User: The target is methionine--tRNA ligase, possibly a single domain of it: MSDEPMVPENTPKAEEPKPDPKISINKFFETELRVARILEAERVENADRLLKLQIDLGTERRQLVAGIAESYTPESLIGRSIIVVANLKPARIRGVDSDGMLLAATVDGRAVLASFDGEIPPGTQVG
The starting antibody Fv, numbered sequentially along each chain, is: VH: EVQLVESGGGLVQPGGSLRLSCAASGYSIYFDKMHWVRQAPGKGLEWVGYNLALLGDTNYNEKFKGRFTISSDKSKNTAYLQMNSLRAEDTAVYYCSRSYGGNYLAYWGQGTLVTVSS VL: DIQMTQSPSSLSASVGDRVTITCRASQAINTRLAWYQQKPGKAPKLLIYSASILFTGVPSRFSGSGSGTDFTLTISSLQPEDFATYYCQEEYGASLTFGQGTKVEIK

The two are predicted to dock like this:
């Protein structure tokens, strides 16, 4: 004897795939956001929009490349605290190694850095 | 699944212009370099340049600077190669490629043929 | 610009052969080198990156070695599907440069 009533899973219904624009909180915490302090900044040769930054992450120093040169001079950045994604795979841009990504808003095609309301130790977790 | 589809190739006379498109799906082009690489018939691979929208960085093989423009449109998830002042030696298959871990070209489109001939 | 010179330009080999292809950079590039395979009428496929790391899905008969200026791609036991053209590519410089290619043909 067949148990035909035991096949409800093959009925089409609201299982149609739809993009879910939201992420779980666990997925968000896969990123490592840290406070960093800019120690040095200089222009990347032959790249008008790029700055090479040396940053202090508290436990280590790193280099990253940022597309903020249209908004900021190297001199204006020294000592500034920024938010960095610290666990990105390294990249190489214009022959320059980049290990991290700073966070900035884009306003009319130009970068605007996120900043802190107060002095924060380098390496402090953001999140 | 990452997919890249080039289009816009064809026959064009010397001195002409052509815009190639690279439609991407399965990821956002904003965060990764999109490279253009060409291959003349029977010849090797030649890097044309890339755009990295995240950093506002567009980089060219010096050979093409001034004649070729690389750009992208985030809303259409599409990269472009504008080619001007075309010459016979620009005849090639043109590929777009998404980089992996920097500048390693892991994902390629099928290519689009550009023929520059009278 | 960094020049990449492959040797040999072509070779003939039989199934089961060990094949070695070399790539020489005009300056030191650390381990910033990739190898690609291309079959006629097809786009290139990434085989090896960072000089020695196999890309996902690449058979283990492929291996890469080298650092600095001299790099080698080895196919330990050539298979029928390995007859193709192989390219090296550096990613050390501000631009990208491919070698001229090595065609591996059936003997």
């Amino acid at each position: 004897m067949s148990d035909e009533p035991m096949v409800p899973e093959n009925t089409p219904k609201a299982e149609e795939p739809k993009p879910d624009p939201k992420i779980s909180i666990n997925k968000f915490f896969e990123t490592e956001l840290r406070v960093a302090r800019i120690l040095e900044a200089e222009r990347v040769e032959n790249a008008d929009r790029l700055l090479k930054l040396q940053i202090d992450l508290g436990t280590e120093r790193r280099q990253l490349v940022a597309g903020i040169a249209e908004s900021y001079t190297p001199e204006s950045l020294i000592g500034r605290s920024i938010i960095v994604v610290a666990n990105l795979k390294p990249a190489r841009i214009r022959g320059v190694d980049s290990d991290g990504m700073l966070l900035a808003a884009t306003v009319d095609g130009r970068a605007v850095l996120a900043s802190f309301d107060g002095e924060i130790p380098p390496g402090t977790q953001v999140g | 699944e990452v997919q890249l589809v080039e289009s816009g190739g064809g026959l064009v006379q010397p001195g002409g212009s052509l815009r190639l498109s690279c439609a991407a799906s399965g990821y956002s082009i904003y965060f990764d370099k999109m490279h253009w690489v060409r291959q003349a018939p029977g010849k090797g691979l030649e890097w044309v340049g890339y755009n990295l929208a995240l950093l506002g960085d567009t980089n060219y093989n010096e050979k093409f600077k001034g004649r070729f423009t690389i750009s992208s449109d985030k809303s259409k998830n599409t990269a472009y190669l504008q080619m001007n002042s075309l010459r016979a030696e620009d005849t090639a298959v043109y590929y777009c490629s998404r980089s992996y871990g920097g500048n390693y070209l892991a994902y390629w489109g099928q290519g689009t043929l550009v023929t520059v001939s009278s | 610009d960094i020049q990449m010179t492959q040797s040999p330009s072509s070779l003939s080999a039989s199934v089961g052969d060990r094949v070695t292809i070399t790539c020489r950079a005009s300056q030191a590039i650390n381990t910033r080198l990739a190898w690609y395979q291309q079959k006629p009428g097809k786009a290139p496929k990434l085989l090896i990156y960072s000089a020695s790391i196999l890309f996902t899905g690449v058979p283990s008969r492929f291996s890469g070695s080298g650092s600095g200026t001299d790099f080698t791609l080895t196919i330990s036991s050539l298979q029928p599907e390995d007859f193709a053209t192989y390219y090296c590519q550096e990613e050390y410089g501000a631009s990208l440069t491919f070698g001229q290619g090595t065609k591996v043909e059936i003997k």

Expert: The structures and binding effects discussed here are all computed predictions rather than measurements.

User: What does heavy G102Y do in CDR-H3?

Expert: The design is predicted to bind much worse. Heavy G102 only grazes target R92, and with tyrosine there the complex has no dependable pose. The loop may need glycine's small size or backbone freedom.

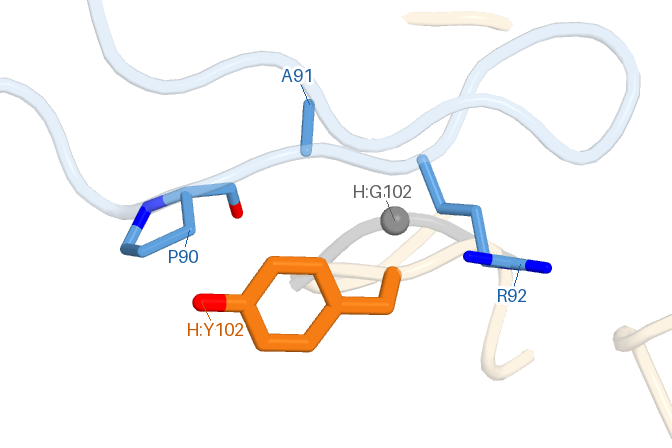
Heavy G102Y is overlaid on the baseline pose near target P90, A91 and R92, with the old side chain gray, the new one orange and target residues blue. In every panel, a dashed line is a polar contact in that particular model; the text goes by what most predictions agree on, which may be fewer bonds.

User: And heavy N103L, next door?

Expert: Predicted binding is reduced. Heavy N103 hydrogen-bonds to the backbone of target R92, which a leucine side chain cannot do, and the variant's placement is uncertain. This position may prefer a polar group.

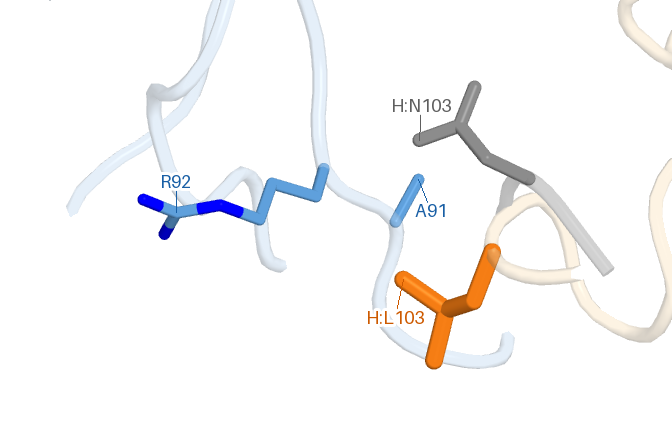
Heavy N103L is shown with target A91 and R92.

User: How does heavy Y50L fare in CDR-H2?

Expert: It is predicted to bind much worse. Heavy Y50 has only slight contact with target I93 and R94, yet the leucine design finds no reliable pose. The ring might support neighbouring binder residues, since its own contacts hardly explain the loss.

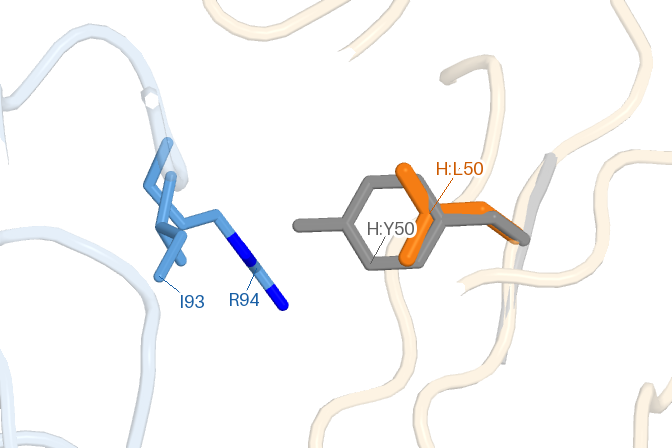
Heavy Y50L is laid onto the baseline pose beside target I93 and R94.

User: What about light Y92K in CDR-L3?

Expert: Predicted binding is sharply reduced. Light Y92 rests against target R92 and hydrogen-bonds to it through its own backbone. Lysine removes the ring and brings a positive charge near that arginine, and no clear binding mode emerges.

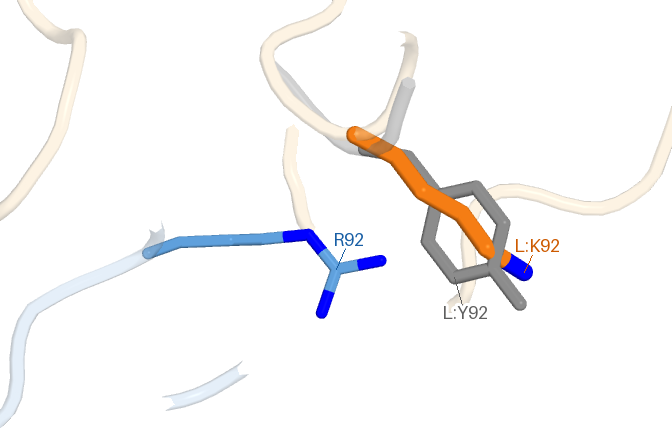
Light Y92K appears with target R92, superimposed on the baseline pose.

User: And light Y92F?

Expert: This too is predicted to bind much worse, with no trustworthy pose. Phenylalanine keeps the ring and adds no charge, so charge cannot explain both results. Both swaps remove the hydroxyl, which suggests it matters, although the contacts do not show how.

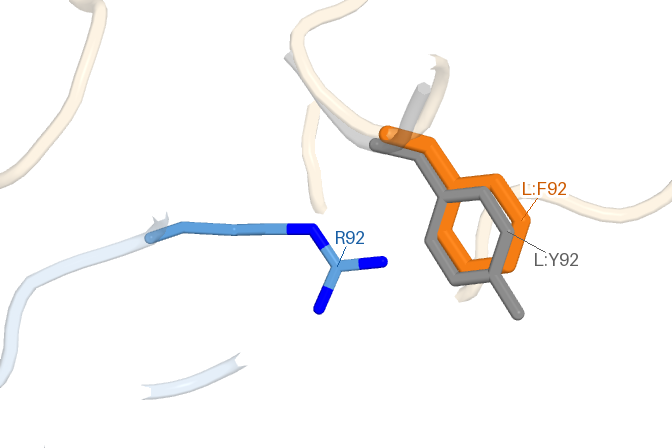
Light Y92F is overlaid on the baseline pose next to target R92.

User: What happens with heavy D32N in CDR-H1?

Expert: Predicted binding is greatly reduced. Heavy D32 has no consistent contact with the target, but the asparagine design cannot be placed with confidence. The contacts offer no explanation, though an effect on loop shape or overall charge is possible.

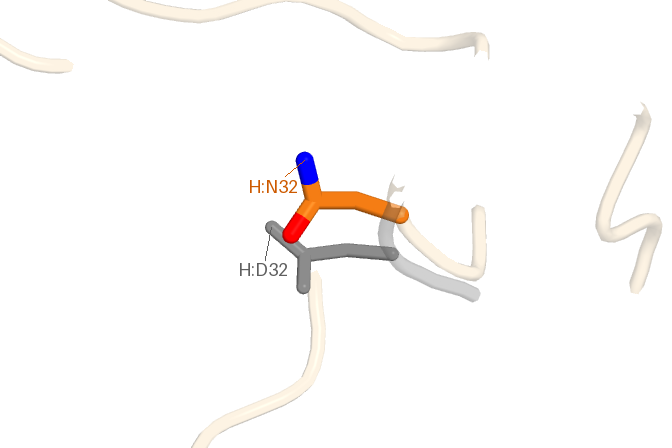
Heavy D32N is laid onto the baseline pose, with no target residue near enough to draw.

User: Back in CDR-H3, what does heavy Y100I give?

Expert: A design that is predicted to bind much worse. Heavy Y100 just brushes target K89, and isoleucine leaves the pose unresolved. So light a contact suggests that the tyrosine matters more for shaping its own loop.

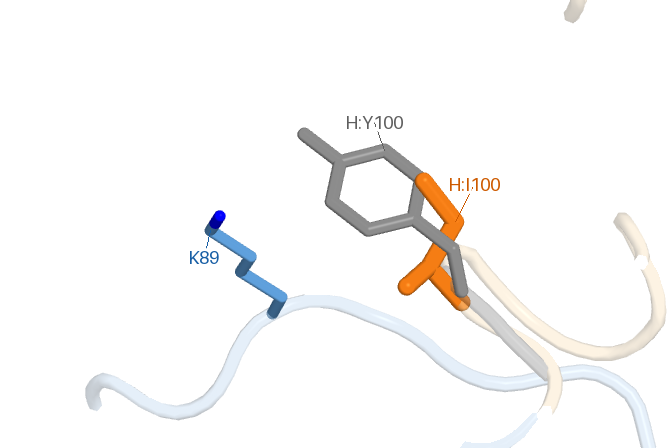
Heavy Y100I is shown on the baseline pose with target K89.

User: How about heavy N59W in CDR-H2?

Expert: Predicted binding is reduced by a wide margin. Heavy N59 lies against target R94 and hydrogen-bonds to it, whereas the tryptophan design has no convincing pose. The large indole probably cannot reproduce that compact polar fit. The starting antibody remains the baseline.

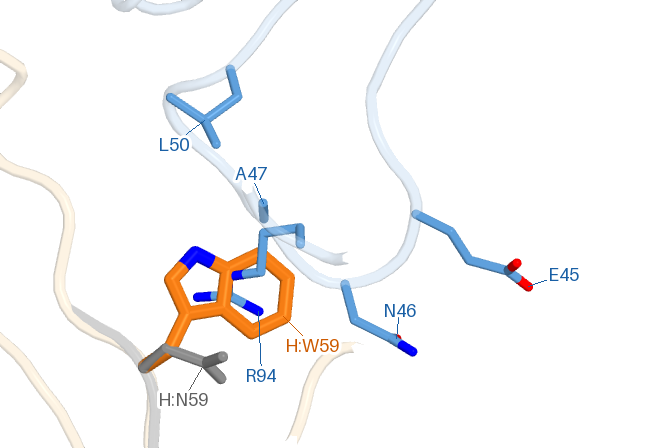
Heavy N59W is superimposed on the baseline pose near target E45, N46, A47, L50 and R94.

User: What does heavy N103D do?

Expert: It is predicted to bind much better, and it becomes the baseline. The asparagine's hydrogen bond to the backbone of target R92 disappears, and the aspartate only skims that residue, while heavy K33 gains packing against target I93. A negative charge near the arginine may be favorable, but no salt bridge appears, so that is an inference. The lost hydrogen bond is evidently not essential in these predictions.

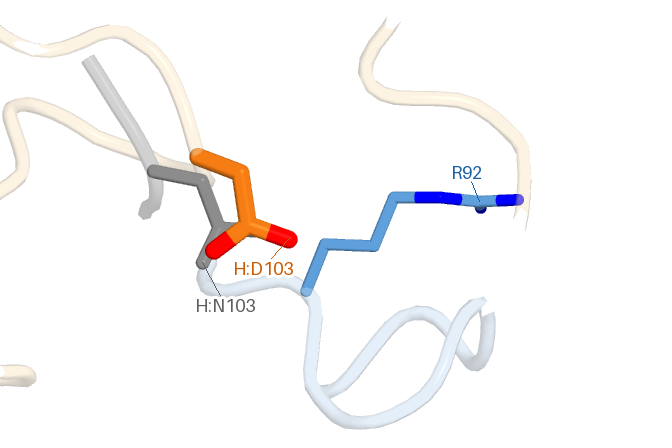
Heavy N103D is shown beside target R92.

User: On that baseline, how does heavy L52Y do in CDR-H2?

Expert: Predicted binding is reduced. Heavy L52 is at the edge of contact with target I93, and tyrosine packs against it more fully. That extra contact brings no benefit, perhaps because the larger ring is awkward to accommodate.

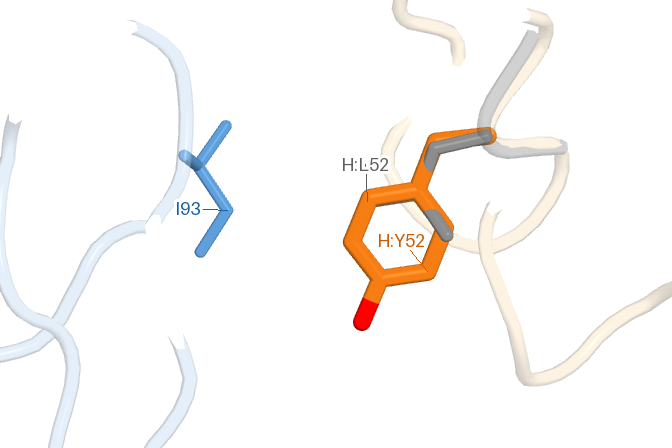
Heavy L52Y is drawn with target I93.

User: And light G93R in CDR-L3?

Expert: The design is predicted to bind worse. Light G93 lightly touches target R94 and G95, and the arginine keeps only the faint contact with G95. It adds positive charge near an arginine-bearing target loop without finding a partner, and glycine's flexibility may also be missed.

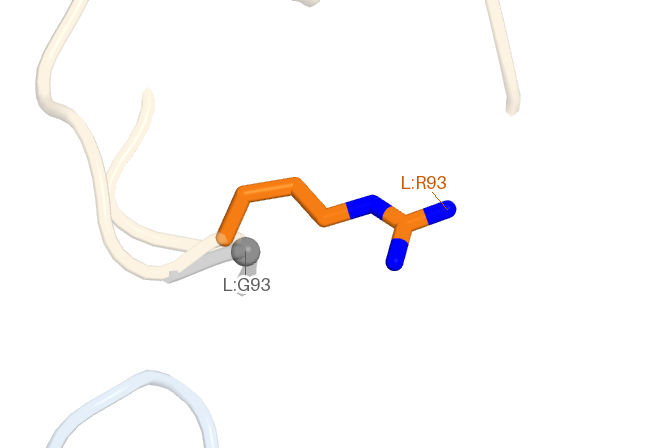
Light G93R is shown with no target residue close enough to include.

User: What comes of heavy D57K in CDR-H2?

Expert: Predicted binding is heavily reduced. Heavy D57 forms a salt bridge with target R94 and packs against target L50. With lysine there is no settled pose, plausibly because attraction to the arginine turns into repulsion.

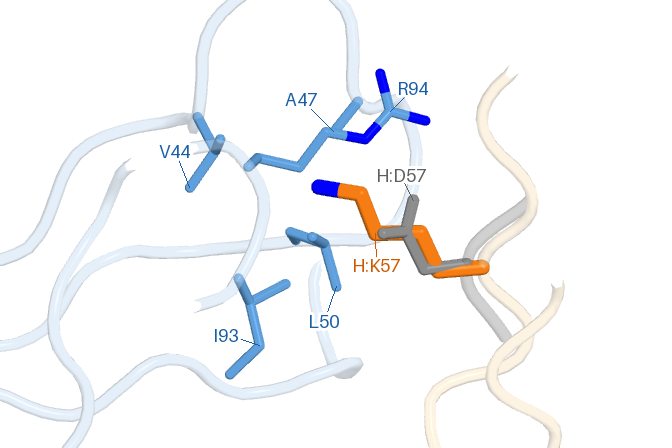
Heavy D57K is overlaid on the baseline pose among target V44, A47, L50, I93 and R94.

User: How does light R32L fare in CDR-L1?

Expert: Predicted binding is improved, so this swap joins heavy N103D in the baseline. Light R32 makes a salt bridge with target D97, but it also presses its positive charge close to target R92. Leucine gives up the salt bridge and still packs against R92. Relieving the repulsion seems to be worth more than the lost ion pair.

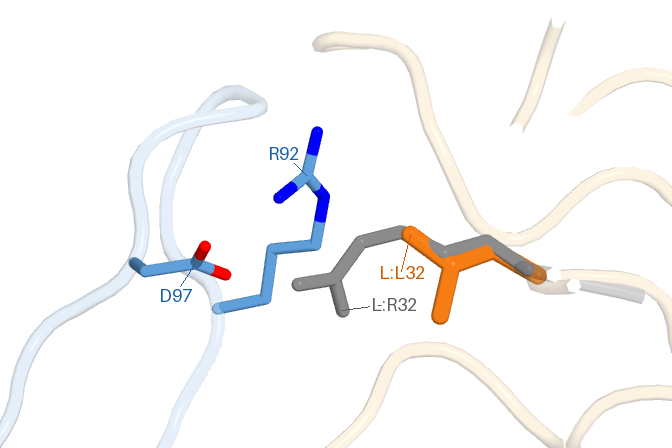
Light R32L is shown with target R92 and D97.

User: What about heavy G101L in CDR-H3?

Expert: It is predicted to bind much worse. In the baseline, heavy G101 makes a backbone-to-backbone hydrogen bond with target R92. Leucine keeps no stable contact with the target, and the pose moves. Such a close approach of the backbones probably depends on having no side chain here.

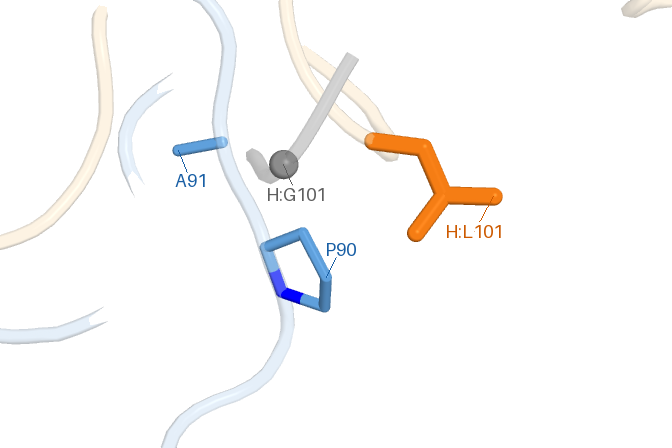
Heavy G101L appears near target P90 and A91.

User: And heavy L55R in CDR-H2?

Expert: Predicted binding is strongly reduced. Heavy L55 nestles against target L50, A66, G67 and I93, a largely nonpolar patch. The arginine design lacks a reliable pose, likely because a long, charged side chain suits that surface poorly.

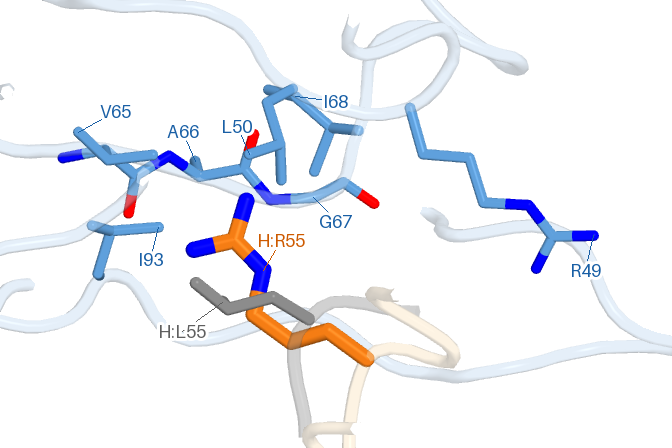
Heavy L55R is laid onto the baseline pose among target R49, L50, V65, A66, G67, I68 and I93.

User: What does heavy D103T do?

Expert: This design is predicted to bind much worse. Heavy D103 has only marginal contact with target R92, yet threonine leaves the complex poorly defined. Aspartate thus comes out ahead of asparagine, leucine and threonine, all uncharged, which supports a role for its negative charge.

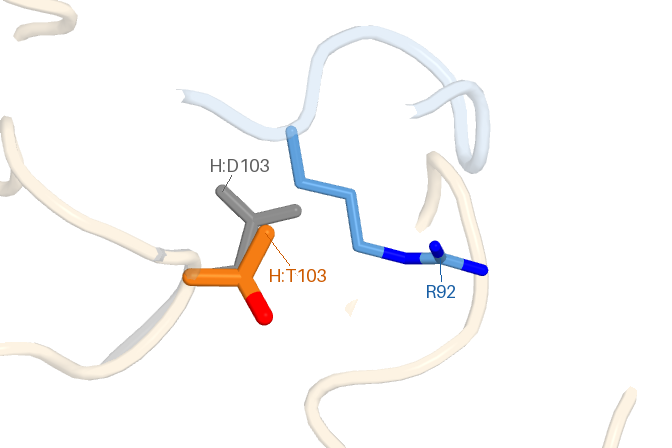
Heavy D103T is superimposed on the baseline pose by target R92.

User: How does heavy L55F turn out?

Expert: Predicted binding is reduced, though less than with arginine. Phenylalanine keeps leucine's contacts with target L50, A66 and I93 and trades G67 for V65, while heavy L52 now packs against target I93. The patch seems to accommodate a nonpolar ring but to fit leucine's shape better, so leucine stays.

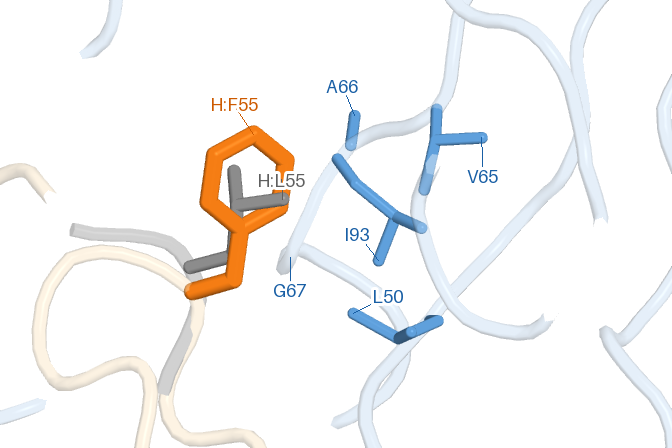
Heavy L55F is shown with target L50, V65, A66, G67 and I93.

User: Which design is best overall, and what does this target want from a binder?

Expert: The best carries heavy N103D and light R32L, and is predicted to bind much better than the start, with a confidently modelled interface. Its sequence is: VH: EVQLVESGGGLVQPGGSLRLSCAASGYSIYFDKMHWVRQAPGKGLEWVGYNLALLGDTNYNEKFKGRFTISSDKSKNTAYLQMNSLRAEDTAVYYCSRSYGGDYLAYWGQGTLVTVSS VL: DIQMTQSPSSLSASVGDRVTITCRASQAINTLLAWYQQKPGKAPKLLIYSASILFTGVPSRFSGSGSGTDFTLTISSLQPEDFATYYCQEEYGASLTFGQGTKVEIK

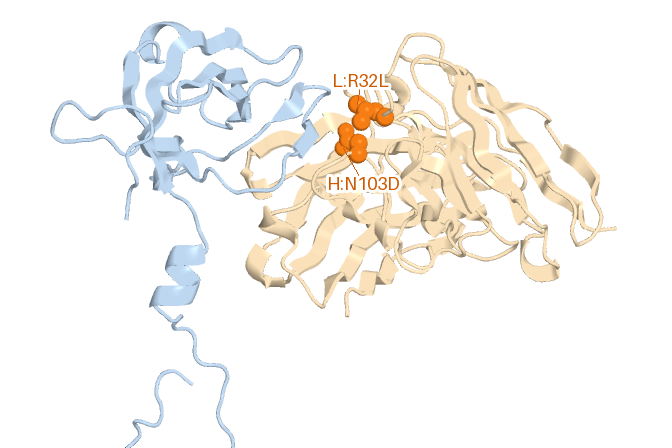
The whole final complex is shown with the target pale blue, the binder pale orange and the side chains that differ from the start as orange spheres.

The predictions favor a binder built around target R92, I93 and R94. Around target R92, they favor aspartate at heavy 103, a nonpolar leucine at light 32, tyrosine at light 92 and glycine at heavy 101, with heavy K33 hydrogen-bonding to the target backbone. Target R94 is best served by the acidic heavy D57 and the compact, polar heavy N59, helped by the backbone of heavy T58 and packing from light A94. The patch of target L50, A66, G67 and I93 prefers leucine at heavy 55, while heavy L54 rests on target M101.

The predictions disfavor added positive charge near the target's arginines, bulky replacements for heavy G101 and G102, and aromatic rings at heavy 52, 55 and 59. They also favor keeping heavy D32, Y50 and Y100, where the swaps tried are costly even though these residues make little or no contact with the target.